Researcher: The target is a helix-turn-helix domain protein from Moraxellaceae.

Target sequence: MLKAYKYRIYPNIEQALLIEKHFGCSRFVFNWALALQKRYYAIFGKSLSRTKIQSHLVKKKKKAKFSWLSEVNSQSLLNALLNVHTAFTNFFKGQAKFPRFKSKKIPQRSYQCPQHCTVNFEQGMINLPKLKGIKAVFSREFIGNIKPLPLVKLPQANTMQAYWLIMVKHCRH

Starting binder: MDKKVLKELEVIAKNLEKAKDEEEWKNLLEAFLLVIALETDDDEIEDDDDKALSQVKDPEELAEALKKFIERYEKKFKKQ

Computed backbone of the complex, before any changes:
Amino acid sequence: MLKAYKYRIYPNIEQALLIEKHFGCSRFVFNWALALQKRYYAIFGKSLSRTKIQSHLVKKKKKAKFSWLSEVNSQSLLNALLNVHTAFTNFFKGQAKFPRFKSKKIPQRSYQCPQHCTVNFEQGMINLPKLKGIKAVFSREFIGNIKPLPLVKLPQANTMQAYWLIMVKHCRH
Amino acid sequence: MDKKVLKELEVIAKNLEKAKDEEEWKNLLEAFLLVIALETDDDEIEDDDDKALSQVKDPEELAEALKKFIERYEKKFKKQ
């Protein structure tokens, strides 16, 4: 069973810019991997392994034109590759349509941080890779026997833009 | 896209016209896909180009499709 904890965060200007870069980089990597898989499948009738796509991402990040991909948390980009893999798995099982590209015109409002998120309830701060000391308001604390699995997700724009940290925990039976 | 990338794609396309067996053909086509994946923004590739590549049946059709793809890509992205 999963429990979700949603906390509003208040990044400063520099932190907000880097969060926005994480949104853009995650969308880019998702679309890039989807395009590669689409082309490969159309030509060869089979999918590329996730390991191969990861190795190609490493090479792409070393290109000067795409070095900005290294400005964000690498594990968030690898999680975008996992999301493409999951989407293809669901498609091949007949459980979903072929995955859609994420539109640049409809701003992506989330990225995932699968590891190395820490919270300080006493000081009202969170730490994410490359994003240390973000102010947060903690409406409740998680219980000490359940470790959080960090997942950063910001709400989509409705009337007001706000940054939210969403943490998801696995609860044992 | 820079001139090096276009030259690399042109070399691969020429070698595809000379490919003598399926193994060589598949290796060259995979190399072409890797150049695209590594060197371009995926937003810059149109769905019609992907569709054309997916419907190729023989080496002559593939070479023609790749030439058209390179021409469209070059025309669309002239700033280098």

Modeller: Every structure and outcome here is computed; none comes from a binding measurement.

Researcher: Should I expect L29->Q in the binder to leave binding intact, or change it?

Modeller: Change it, much for the worse, by prediction. L29, on the binder's second helix, rests against target F44. With glutamine, no reliable complex emerges, probably because a polar amide is a poor partner for that aromatic ring. The starting design remains the current lead.

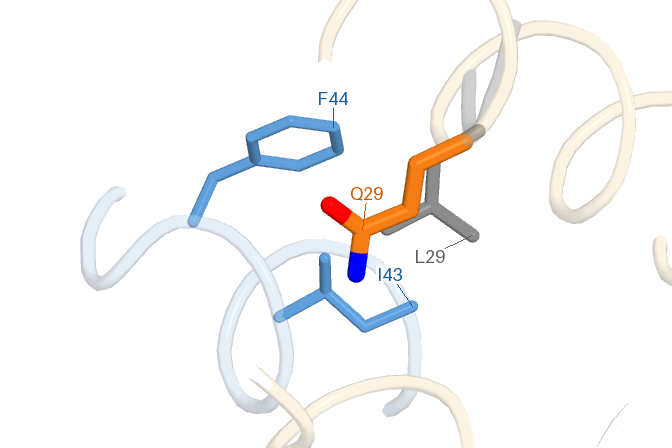
L29->Q overlaid on the earlier pose near target I43 and F44, with the old side chain gray, the new one orange and target residues blue. Dashes in these pictures mark polar contacts in a single prediction; a bond that most other predictions lack is treated as absent in the text.

Researcher: Is D47->N harmful or helpful?

Modeller: Neither, in the model. D47, on the binder's third helix, forms a salt bridge with target K38, whereas neutral asparagine only grazes target R39. The bridge seems dispensable, or is offset as binder D42 and I45 settle against target F28. The change is not kept.

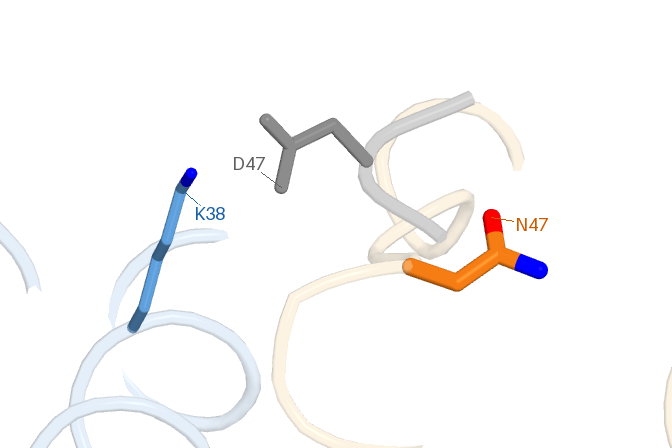
D47->N near target K38.

Researcher: State whether E39->A is favourable or unfavourable for binding.

Modeller: Strongly unfavourable, as predicted. E39 ends the binder's second helix, lying against target K63 and pairing with its charge. Alanine has neither the reach nor the charge, and the mutant finds no dependable placement.

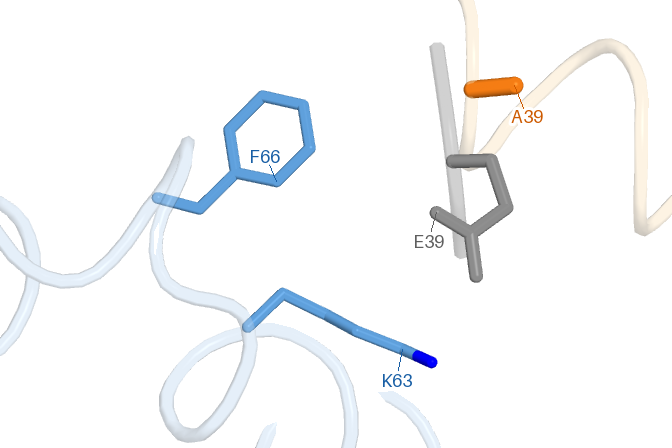
E39->A overlaid on the earlier pose near target K63 and F66.

Researcher: Does the A37->I mutant hold on to the target more tightly?

Modeller: Seemingly not; its predicted grip loosens. A37, in the second helix, nestles against target L36 while its backbone hydrogen-bonds to target W32 and K60. The mutant's pose is uncertain, but a branched side chain plausibly crowds this close approach.

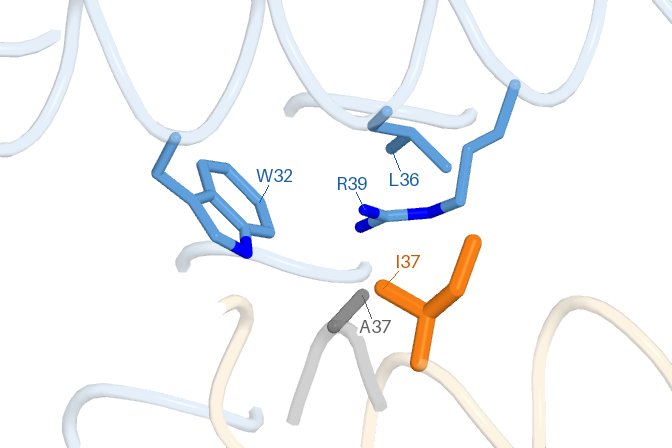
A37->I near target W32, L36 and R39.

Researcher: Is this binder improved by E39->Q?

Modeller: It appears not; computed binding worsens sharply. Glutamine is about the size of glutamate but cannot form the salt bridge to target K63, and no convincing complex results. Together with the alanine mutant, that suggests the negative charge matters.

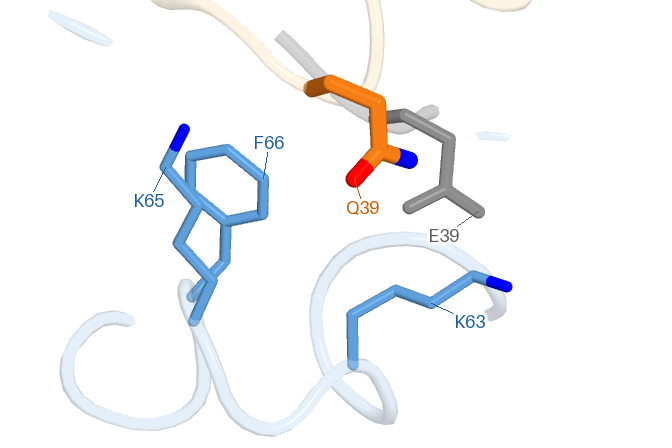
E39->Q overlaid on the earlier pose near target K63, K65 and F66.

Researcher: What should I expect from L29->F/E30->A/E39->F?

Modeller: A large drop in predicted binding, with no trustworthy pose. Binder E30, also on the second helix, normally lies against target Y40 and bridges to target K52. This mutant removes that acid and the one facing target K63, and enlarges the residue beside target F44. The blame cannot be divided, although losing E39 is already damaging alone.

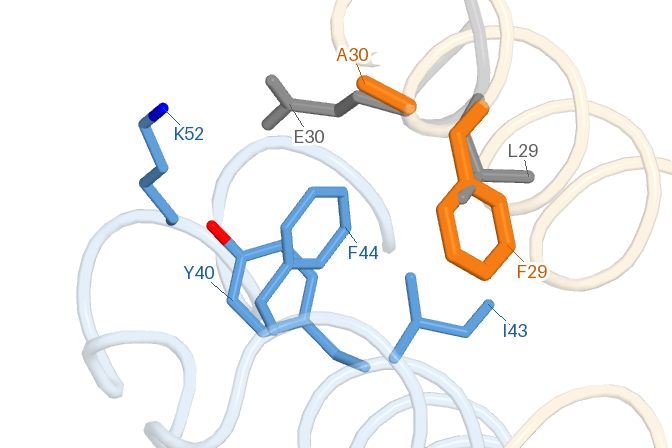
E30->A and L29->F overlaid on the earlier pose near target Y40, I43, F44 and K52.

Researcher: Is L29->I/E39->L/S54->D harmful or helpful?

Modeller: Harmful, the prediction says. Isoleucine reshapes the side chain facing target F44, leucine removes the charge facing target K63, and aspartate replaces a loop serine that just brushes target A42. The placement is unreliable. Losing the acid is a likely contributor, but no change is isolated here.

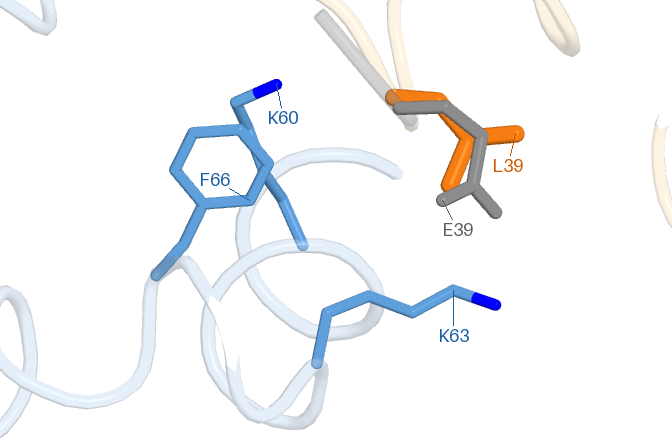
E39->L near target K60, K63 and F66.

Researcher: Is E39->D/D47->E/K51->D favourable or unfavourable?

Modeller: Favourable, by prediction, and it becomes the current lead. The shorter D39 keeps the charge but trades target K63 for K65, making a salt bridge and a backbone hydrogen bond. E47 gives up the bridge to target K38, and loop position 51 has no lasting contact before or after. Elsewhere, binder E30 gains a hydrogen bond to target Y40, while binder D50 loses target R39. A more negative binder may suit this basic surface, but no single change can claim the gain.

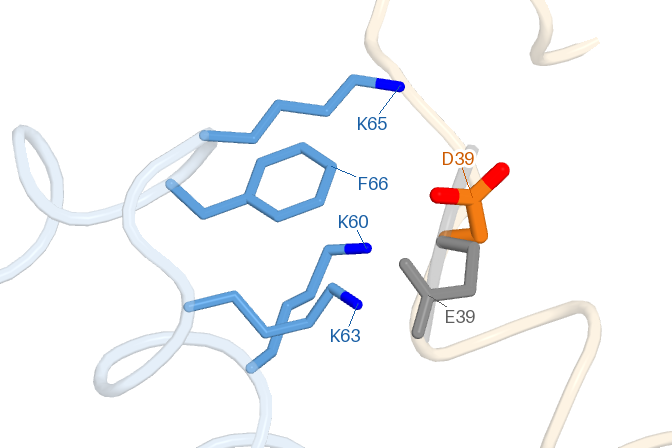
E39->D near target K60, K63, K65 and F66.

Researcher: Does the K26->R mutant hold on more tightly?

Modeller: Seemingly not; its modelled grip stays similar. Both long, positive side chains lie against target F44 from the second helix, so they look interchangeable. A salt bridge from binder D43 to target K104 disappears at little apparent cost. The current lead keeps lysine.

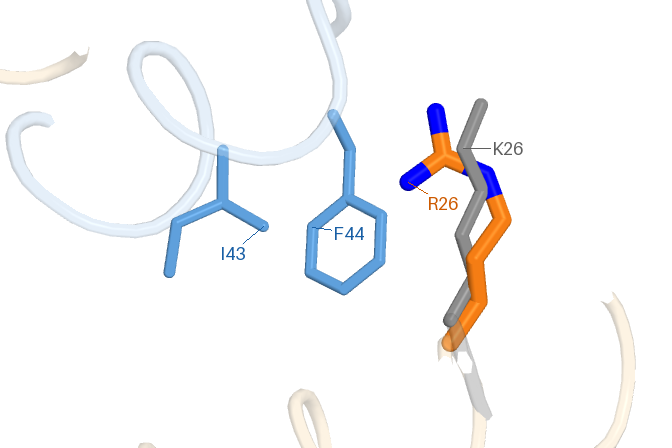
K26->R near target I43 and F44.

Researcher: Is the binder improved by K7->E/E30->L/D41->G?

Modeller: It appears not; predicted binding is far weaker, and the pose is unresolved. K7, on the first helix, has no steady partner on the target. Leucine cannot reproduce E30's polar links to target Y40 and K52, and glycine removes a loop side chain resting on target K65 and F66. Either loss could matter.

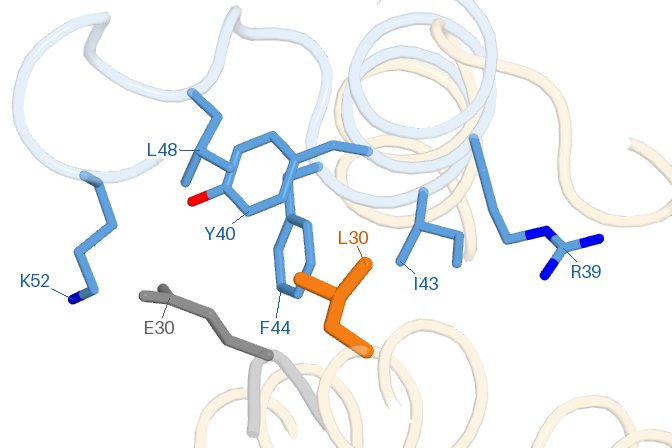
E30->L overlaid on the earlier pose near target R39, Y40, I43, F44, L48 and K52.

Researcher: Should I expect E30->I alone to leave binding intact?

Modeller: Expect a large decline, with no credible complex. Isoleucine could in principle lie against target Y40, but its side chain cannot hydrogen-bond to it or pair with target K52. Alanine and leucine share that limitation, so the site probably needs a polar group.

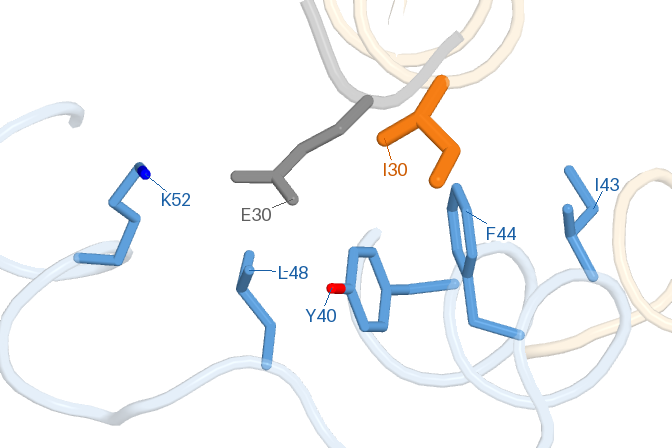
E30->I overlaid on the earlier pose near target Y40, I43, F44, L48 and K52.

Researcher: Is K26->R/D41->S/D42->A harmful or helpful?

Modeller: Harmful, in the model. R26 still meets target F44, but S41 leaves target K65 and F66 for F28. At the start of the third helix, A42 touches target N31 and W32, giving up aspartate's contact with F28 and salt bridge to R27. Binder E30 also loses its hydrogen bond to target Y40. Since K26->R alone looks neutral, the missing acids are the likelier cause.

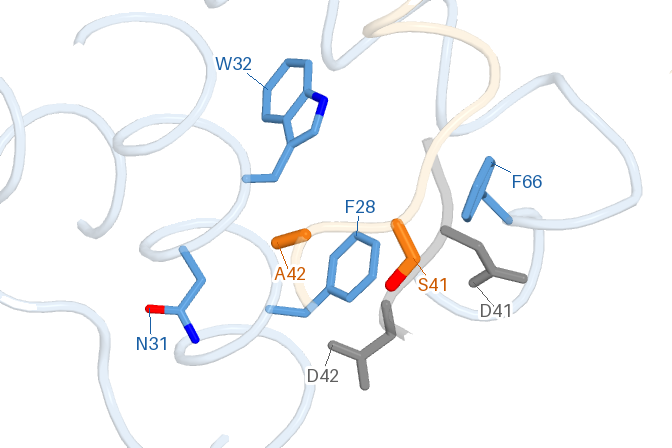
D42->A and D41->S near target F28, N31, W32 and F66, with the old binder overlaid on the new pose.

Researcher: State whether F69->T is favourable or unfavourable.

Modeller: Strongly favourable, as computed, and this is now the current lead. F69, on the fourth helix, only skims target R39, and threonine makes no steady contact. The differences lie elsewhere: binder L38, L53 and S54 gain contacts with target K63, R39 and K38 respectively, while others lapse, including binder E30's bridge to target K52. Removing the bulky ring may let the binder settle differently, though that is an inference.

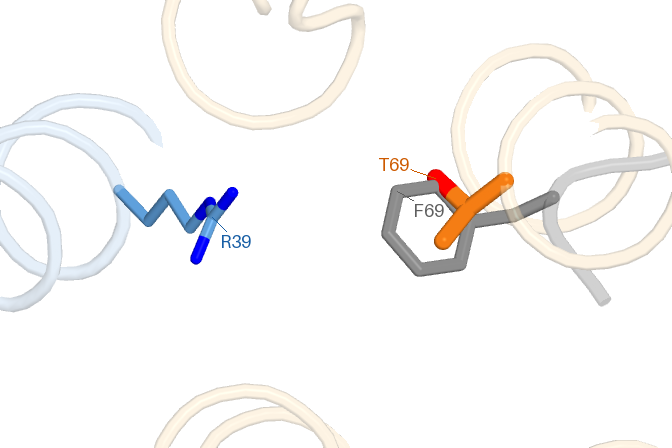
F69->T near target R39.

Researcher: Does E46->P/L53->V/S54->Y tighten the hold?

Modeller: Seemingly not; the predicted grip loosens greatly. In the third helix, E46 grazes target K104; proline grazes target F101 instead and may distort the backbone. In the following loop, V53 keeps leucine's contact with target R39, but Y54 abandons serine's contacts with target K38 and R39, merely brushing A42. Binder E30's hydrogen bond to target Y40 also goes. These effects cannot be separated.

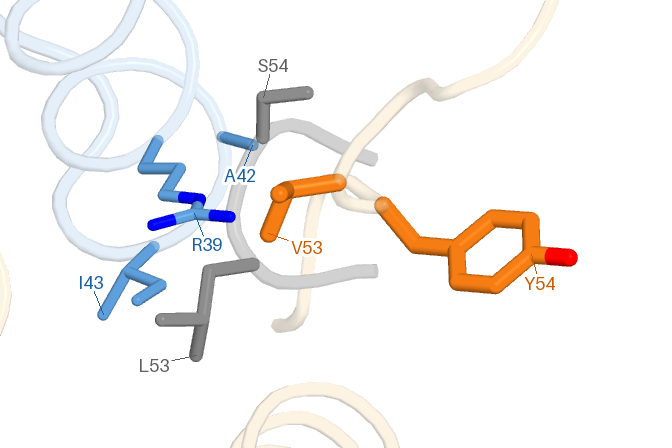
S54->Y and L53->V near target R39, A42 and I43, with the old binder overlaid on the new pose.

Researcher: Is the binder improved by I70->V?

Modeller: It appears not; modelled binding worsens greatly. Neither side chain, on the fourth helix, makes steady contact with the target, so no direct interaction explains this. Binder E30 regains target K52 but loses its hydrogen bond to Y40 and contact with F44, and binder S54 leaves target R39. Perhaps the missing methyl group alters the binder's internal packing.

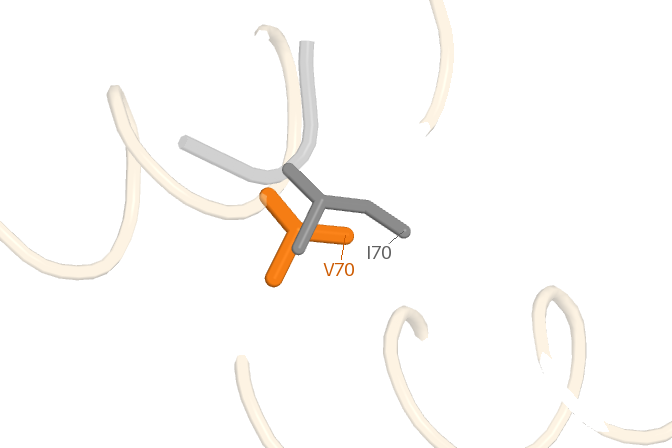
I70->V, with no target residue near enough to be drawn.

Researcher: Which design comes out best, and what does this target want?

Modeller: The best carries E39->D/D47->E/K51->D/F69->T, with a confidently modelled interface and much better predicted binding than the start.

Final binder: MDKKVLKELEVIAKNLEKAKDEEEWKNLLEAFLLVIALDTDDDEIEEDDDDALSQVKDPEELAEALKKTIERYEKKFKKQ

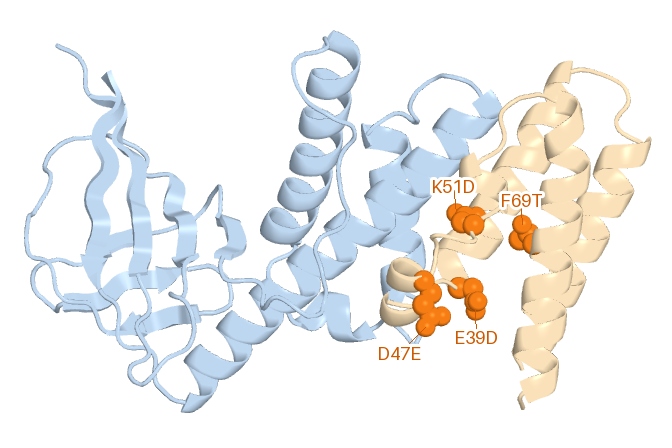
The final complex, with the target pale blue, the binder pale orange and side chains that differ from the start as orange spheres.

Modeller: The predictions favour a second helix that lays hydrophobic side chains along the target: binder L29 and L33 against target Y40, I43 and F44, and binder L34 against target H56. Position 37 should stay small, letting the backbone around it approach target W32 and K60. Binder I45 adds packing against target F28, W32 and F101.

Around these, they favour acids. Binder E30 hydrogen-bonds to target Y40, which seems to matter more than its bridge to K52. In the final model, binder D41 rests on target K65 and F66, D42 pairs with target R27 and K104, and D51 with target R39. Binder position 39 appears to need its charge, although D39 has no steady contact in that model.

Away from the main contacts, threonine is preferred to phenylalanine at binder position 69, and isoleucine to valine at 70. The predictions argue against a polar residue at 29, a nonpolar one at 30, bulk at 37 and a neutral one at 39.